Client: The target is a DUF3558 domain-containing protein from Nocardia, and the binder is an antibody Fv with chains HC and LC.
Target sequence: MPDDVITKIGFDPSTRKRGSDMIAEYSFLTCDFWNSNDETLQLDSGNISLDEDKQKYAGKFQSLSINGRDAIQVPQKTEADECAIDMRTKSGYFGVDIIVHTQGQLAGLKPCDHIVEAATALEPTIGKDN
Starting Fv, each chain numbered sequentially: VH: DVQLQESGPSLVKPSQTLSLTCSVTGDAVIFQVWSWIRKFPGNRLEYMGYVNPYGKTFYNPSLKSRISITRDTSKNQYYLDLNSVTTEDTATYYCANHTGTYWGQGTLVTVSA VL: DIVLTQSPATLSVTPGNSVSLSCRASQSIDNDLHWYQQKSHESPRLLIKAADQLLSGIPSRFSGSGSGTDFTLSINSVETEDFGMYFCQQYYTLPPTFGGGTKLEIK

Predicted complex (target, then binder):
Amino acid sequence: MPDDVITKIGFDPSTRKRGSDMIAEYSFLTCDFWNSNDETLQLDSGNISLDEDKQKYAGKFQSLSINGRDAIQVPQKTEADECAIDMRTKSGYFGVDIIVHTQGQLAGLKPCDHIVEAATALEPTIGKDN
Amino acid sequence: DVQLQESGPSLVKPSQTLSLTCSVTGDAVIFQVWSWIRKFPGNRLEYMGYVNPYGKTFYNPSLKSRISITRDTSKNQYYLDLNSVTTEDTATYYCANHTGTYWGQGTLVTVSA
Amino acid sequence: DIVLTQSPATLSVTPGNSVSLSCRASQSIDNDLHWYQQKSHESPRLLIKAADQLLSGIPSRFSGSGSGTDFTLSINSVETEDFGMYFCQQYYTLPPTFGGGTKLEIK
């Protein structure tokens, strides 16, 4: 992820933390960033299809388009103060998650308020043909 | 490399409005929550309030609705107005972000007849 | 409002010795506590967030511990630049509140 894109969506590139995870036969790559508003940005790349993701979150998502790319928005995806946008890719999805922690919550920040802007800025980094 | 700088008068008369400006420079995150904190003589700190990126404010009830915090994002500035001051409002005033990672140098404001 | 009581009010210490500073909350604040240092004629400097998370660039001789109502800032082998005021701040509820401070001074 280019540092200038991370900065433009309100997060600190110097806080970058990489990871990987396995859930059943699926694998996920993650990259986390923080900011001084007590928020975490998590970028994840998974090998489950967006259609499988829709089944997992049935009744909890709204469909949308990000720069013409098929996507879903999932409020409270895994945590109460989390909002996510998962964008379709050829190999699965690219997820953008925002988590608002205690000081951000007290400052009236809501995780879904900027998630579309963040996903819109990040979508070009996926690649046009992906 | 965010920098905050308070500006405004150092002396204000009782019953007047204390008005301060915080100027923000550097690679600041444009979605910051901006706050004002003051330190009284005797080292007591008081959180005065914040304004968030959506214009929502919080004001410490101890200020009895005398406080207003506003911002001008085109100038990268935010402001404190404290109405009807008394000598008890004499303090060093700091601008800071809500999480306390960036602070201005502070400005001493004396309220005196 | 949540009251934070810091003790002692003043700690006199010879450089090289270790100290602990106490902050006690009037109710549980989980781990929602900051520690600040403020030297003469300077702004507060955030040392520790979330009771025990050391900020980047802060020397490792600083550490925090505690949760609920009782919190401790520890300085292992105090250095001359460490003298000054130390404040705790809760951010569990609005308004955030500060302790009265502990002055760390040379013995």

Consultant: Every structure and binding effect discussed here is a computer prediction; nothing has been measured in a laboratory.

Client: The first candidate carries two HC substitutions, Y54F in CDR-H2 and H98F in CDR-H3. Tyr54 rests against target Leu109 and Asp113. His98 hydrogen-bonds to the backbone of target Gln103 and lies against Gln103 and Ala107. Is the pair likely to hurt the interaction with the target?

Consultant: No, it is predicted to help, so both substitutions are carried forward. Phe54 keeps the contacts of Tyr54. Phe98 gives up the hydrogen bond but reaches target Leu106 as well as Gln103 and Ala107. A likely reason is that a nonpolar ring suits Leu106 and Ala107, though the pair was not separated.

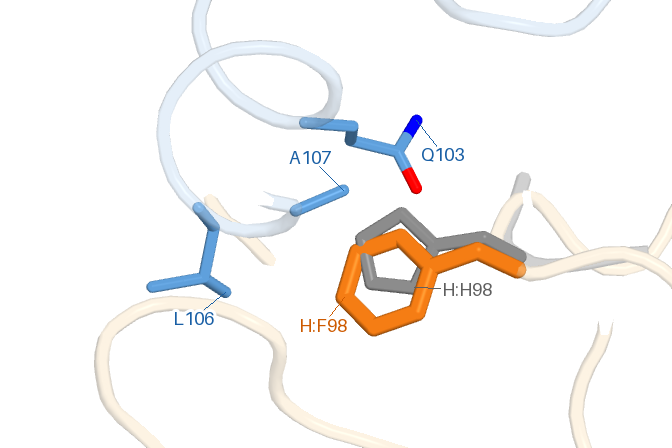
Close-up of HC H98F near target Gln103, Leu106 and Ala107, with the old side chain gray, the new one orange and the target residues blue. These views use one predicted model apiece and draw its polar contacts as dashes; the text counts only contacts that most of the models share.

Client: Next is HC F31W in CDR-H1. Phe31 lies against target Ile9, Gly10 and His114, and its backbone hydrogen-bonds to Asn37. What is the expected effect on binding?

Consultant: It is expected to enhance binding, and Trp31 joins the best design so far. Trp31 keeps all those contacts, adds target Glu117, and its side chain hydrogen-bonds to the backbone of Lys8. The larger aromatic ring, which can also hydrogen-bond, probably accounts for the gain.

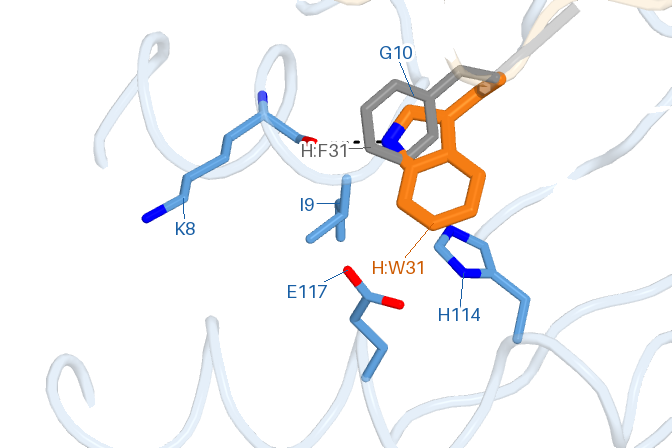
Close-up of HC F31W with target Lys8, Ile9, Gly10, His114 and Glu117.

Client: The next candidate combines HC F54L and F98T. In the best design so far, Phe54 touches target Leu109, Asp113 and His114, while Phe98 touches Gln103, Leu106 and Ala107. Does the binder bind more or less avidly?

Consultant: Apparently neither; predicted binding is about the same, and the best design stays as it is. Leu54 keeps only Asp113. Thr98 keeps Gln103 and gains a backbone hydrogen bond to it. Trp31 also shifts, swapping its Lys8 hydrogen bond for one to target Glu39. The new polar contacts may offset the lost nonpolar ones.

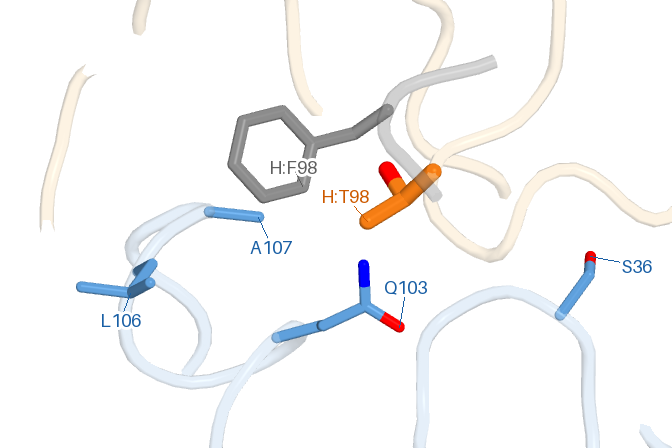
Close-up of HC F98T with target Ser36, Gln103, Leu106 and Ala107.

Client: Now HC W31S with F54N. Trp31 touches target Ile9, Gly10, His114 and Glu117 and hydrogen-bonds to the Lys8 backbone; Phe54 touches Leu109, Asp113 and His114. Is this pair likely to hurt the interaction?

Consultant: Yes, it is predicted to weaken it, and neither substitution is kept. Ser31 retains only the backbone hydrogen bond to target Asn37, and Asn54 has a single hydrogen bond, to Asp113. Two small polar side chains probably cannot replace the surface two aromatic rings covered, but the shares of each are unknown.

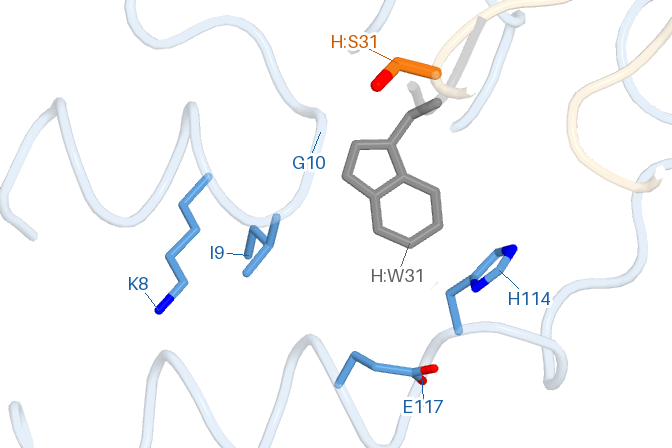
Close-up of HC W31S with target Lys8, Ile9, Gly10, His114 and Glu117.

Client: The next candidate has HC Q32M in CDR-H1 and LC P96L in CDR-L3. Gln32 hydrogen-bonded to target Ser36 in the starting design; Pro96 has no steady target contact. What is the expected effect on binding?

Consultant: It is expected to enhance binding, and both substitutions are carried forward. Yet Met32 only grazes target Ser36 and Asn37, and Leu96 only grazes Leu106. The contacts do not explain the improvement, nor show which substitution brings it.

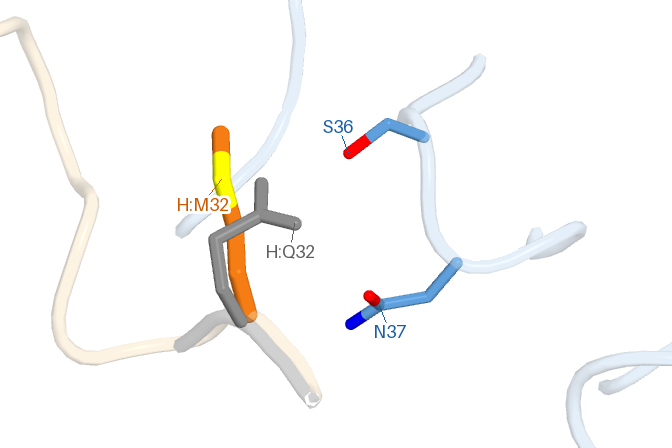
Close-up of HC Q32M with target Ser36 and Asn37.

Client: Next, HC V33N in CDR-H1 together with F54Y. Val33 sits against target Ala107 and Leu109; Phe54 touches Leu109, Asp113 and His114. Does the binder bind more or less avidly?

Consultant: Far less avidly, according to the prediction, so the best design so far is unchanged. Asn33 keeps Ala107 and gains a backbone hydrogen bond to target Asn37, but loses Leu109. Tyr54 loses His114. A polar side chain probably suits the nonpolar Ala107 and Leu109 poorly, although F54Y may contribute.

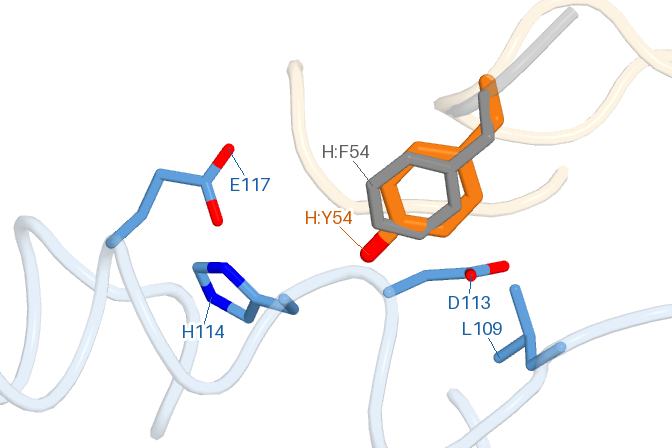
Close-up of HC F54Y with target Leu109, Asp113, His114 and Glu117.

Client: Then HC N97D in CDR-H3 with LC L96I. Asn97 lightly touches target Ser36, and Leu96 lightly touches Leu106. Is this likely to hurt the interaction?

Consultant: Yes, it is predicted to weaken it, and neither change is kept. Asp97 actually gains a hydrogen bond to target Ser36, while Ile96 loses its slight contact. Elsewhere, HC Asn52 drops its hydrogen bond to the Gly108 backbone. These contacts do not settle the cause.

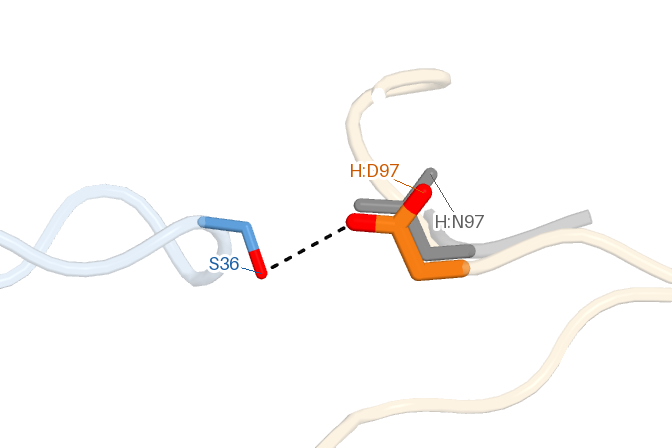
Close-up of HC N97D with target Ser36.

Client: The next candidate pairs HC Y50G in CDR-H2 with LC D32I in CDR-L1. Tyr50 hydrogen-bonds to the backbones of target Leu106 and Ala107 and lies against Ala107; Asp32 only skims Thr102. What is the expected effect on binding?

Consultant: It is expected to diminish binding, so the best design so far stands. Gly50 has no steady target contact, whereas Ile32 gains one with Gln103. LC His34 loses its hydrogen bond to Gln103. Glycine has no side chain to do the work of Tyr50, which is a plausible main cause, though D32I is not isolated.

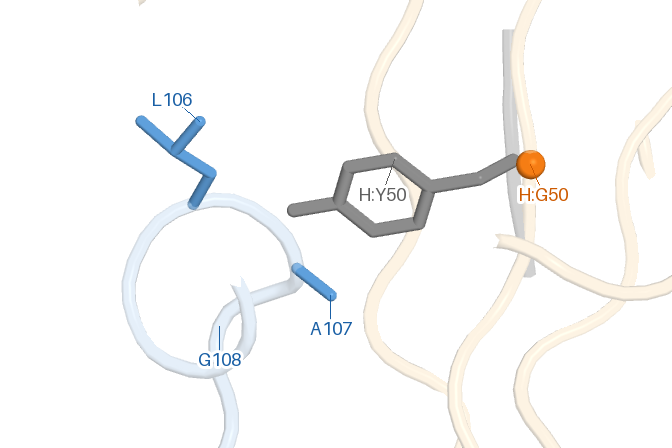
Close-up of HC Y50G with target Leu106, Ala107 and Gly108.

Client: Now HC W31S again, this time with T99D in CDR-H3. Trp31 has the contacts described earlier; Thr99 hydrogen-bonds to the backbone of target Ser36 and touches Asn37 and Gln103. Does the binder bind more or less avidly?

Consultant: Far less avidly, by prediction, and both changes are dropped. Ser31 again keeps just its backbone hydrogen bond to target Asn37. Asp99 touches Ser36 but loses the hydrogen bond and its other two contacts. Losing the large ring and placing a negative charge at position 99 may both matter.

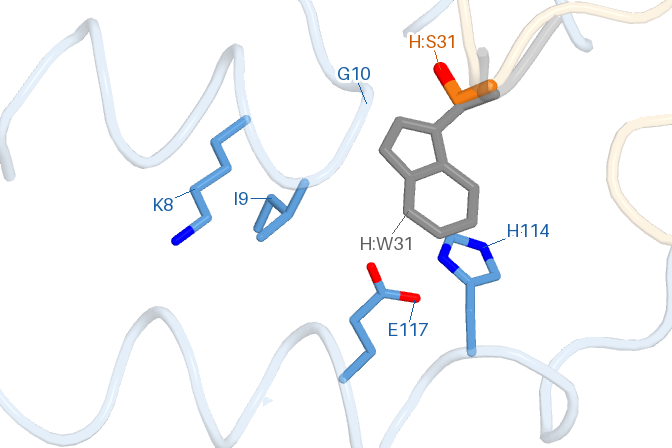
Close-up of HC W31S with target Lys8, Ile9, Gly10, His114 and Glu117.

Client: Suppose T99D is instead paired with HC W31K, which replaces the same Trp31 with a long, positively charged side chain. Is that likely to hurt the interaction?

Consultant: Yes, severely, according to the prediction, and the best design so far remains. Lys31 touches only target Gly10, besides the backbone hydrogen bond to Asn37, and Asp99 again touches only Ser36. Length alone does not seem to replace an aromatic ring, but T99D is present here too.

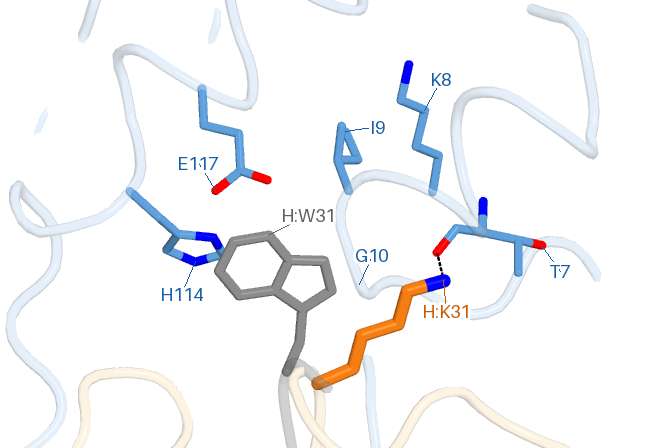
Close-up of HC W31K with target Thr7, Lys8, Ile9, Gly10, His114 and Glu117.

Client: Next is HC M32H alone. Met32 has only slight contact with target Ser36 and Asn37. What is the expected effect on binding?

Consultant: It is expected to diminish binding, so Met32 stays. His32 gains a hydrogen bond to target Ser36, but the neighboring HC Asp27 and Ala28 lose their contacts with Thr7. The new bond evidently does not compensate in the model; position 32 may prefer a nonpolar side chain.

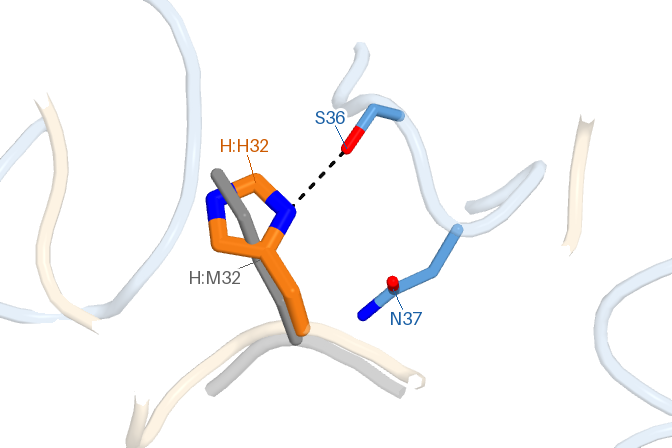
Close-up of HC M32H with target Ser36 and Asn37.

Client: Then two LC changes in CDR-L3, T93M and L94F. Thr93 slightly touches target Leu106, while Leu94 sits firmly against it. Does the binder bind more or less avidly?

Consultant: Far less avidly, the prediction suggests, and neither is kept. Met93 still makes slight contact, and Phe94 now does no better. LC Leu96 moves onto target Leu106, but HC Tyr50 loses its hydrogen bond to the Ala107 backbone. The bulkier side chains may fit poorly here; which one does more harm is unresolved.

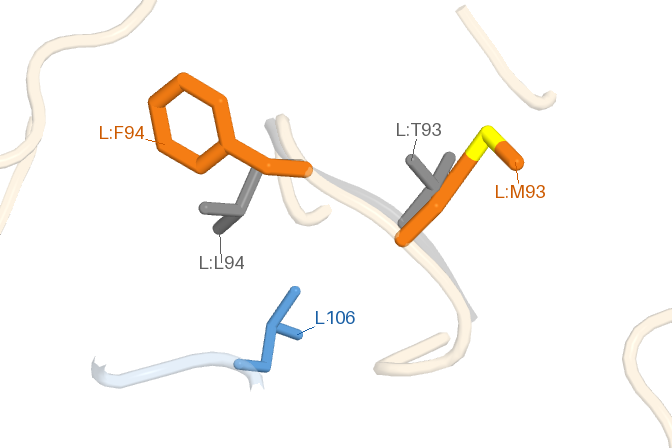
Close-up of LC T93M and L94F with target Leu106.

Client: The next candidate has HC W31N and M32N, two polar residues replacing Trp31 with its broad contacts and Met32 with its slight ones. Is the pair likely to hurt the interaction?

Consultant: Yes, it is predicted to weaken it, leaving the best design so far in place. Asn31 keeps only the backbone hydrogen bond to target Asn37. Asn32 gains a hydrogen bond to Ser36, while contacts with Thr7 disappear. The lost aromatic surface is again a likely factor, though the two effects cannot be separated.

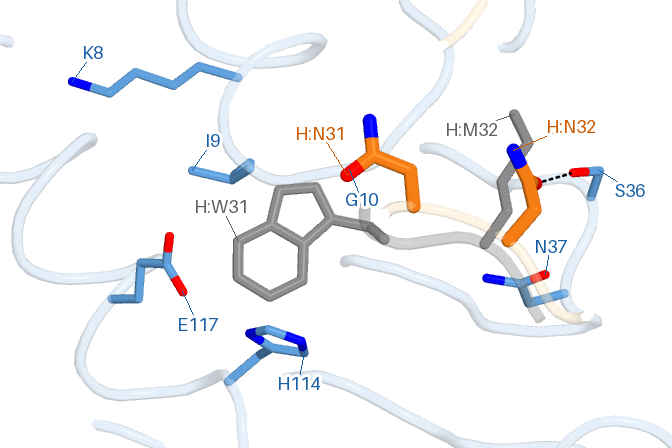
Close-up of HC W31N and M32N with target Lys8, Ile9, Gly10, Ser36, Asn37, His114 and Glu117.

Client: Now HC N97L alone. Asn97 makes only light contact with target Ser36. What is the expected effect on binding?

Consultant: It is expected to diminish binding greatly, so Asn97 stays. Leu97 sits more firmly against target Ser36, but HC Thr99 loses its hydrogen bond to the Ser36 backbone, Val33 loses Leu109, and LC Tyr91 loses Thr102. A nonpolar side chain probably suits polar Ser36 poorly and may disturb its neighbors.

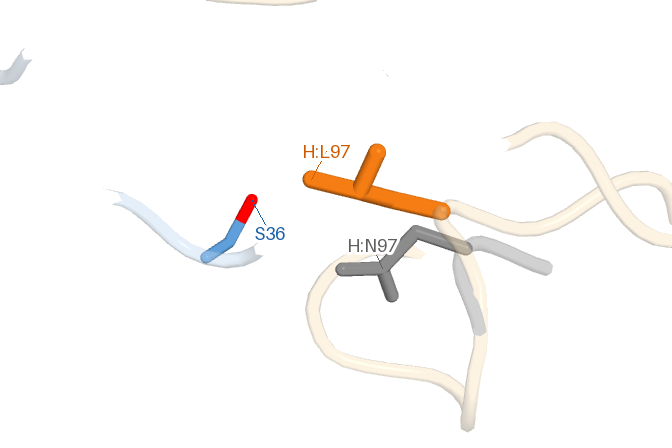
Close-up of HC N97L with target Ser36.

Client: Which design finishes best, and what does it carry?

Consultant: The one with HC F31W, Q32M, Y54F and H98F plus LC P96L. It is predicted to bind far better than the starting design.
Final Fv, HC and LC: VH: DVQLQESGPSLVKPSQTLSLTCSVTGDAVIWMVWSWIRKFPGNRLEYMGYVNPFGKTFYNPSLKSRISITRDTSKNQYYLDLNSVTTEDTATYYCANFTGTYWGQGTLVTVSA VL: DIVLTQSPATLSVTPGNSVSLSCRASQSIDNDLHWYQQKSHESPRLLIKAADQLLSGIPSRFSGSGSGTDFTLSINSVETEDFGMYFCQQYYTLPLTFGGGTKLEIK

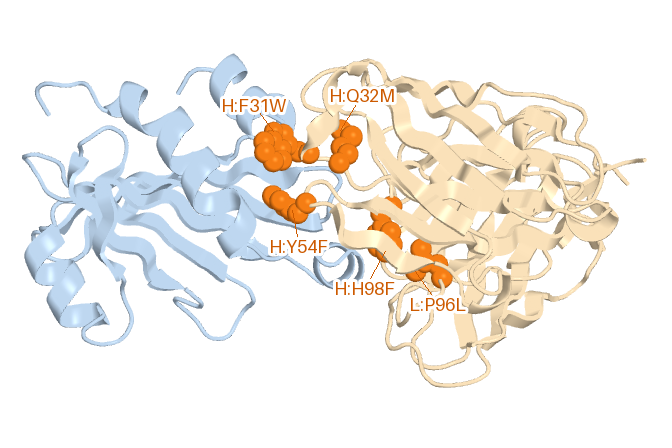
The whole final complex, with the target pale blue, the binder pale orange and the side chains that differ from the start shown as orange spheres.

Client: What does this target want from a binder?

Consultant: The predictions favor a large aromatic side chain at HC 31, best as Trp, against target Ile9, Gly10, His114 and Glu117. Ser, Lys and Asn there all came in weaker candidates, always alongside another substitution. At HC 32 they favor Met; His alone is worse despite its hydrogen bond to Ser36, so an added polar contact is no guarantee of a gain.

Around target Leu106, Ala107 and Leu109, they favor keeping HC Val33 and Tyr50, and LC Leu94, though each was changed only in a pair. Phe serves well at HC 54 and 98, but Leu54 with Thr98 came out about equal, so neither ring looks indispensable. Near target Ser36, keep HC Asn97: Leu alone is much worse, and Asp also fared worse in a pair. Keep Thr99 too, since Asp there appeared only in much weaker candidates, both of which also lacked Trp31. Leu at LC 96 came with a gain, but its own share is unknown.

Above all, avoid trading broad aromatic contact at HC 31 for a small or charged side chain, and do not judge a substitution by its new hydrogen bond alone.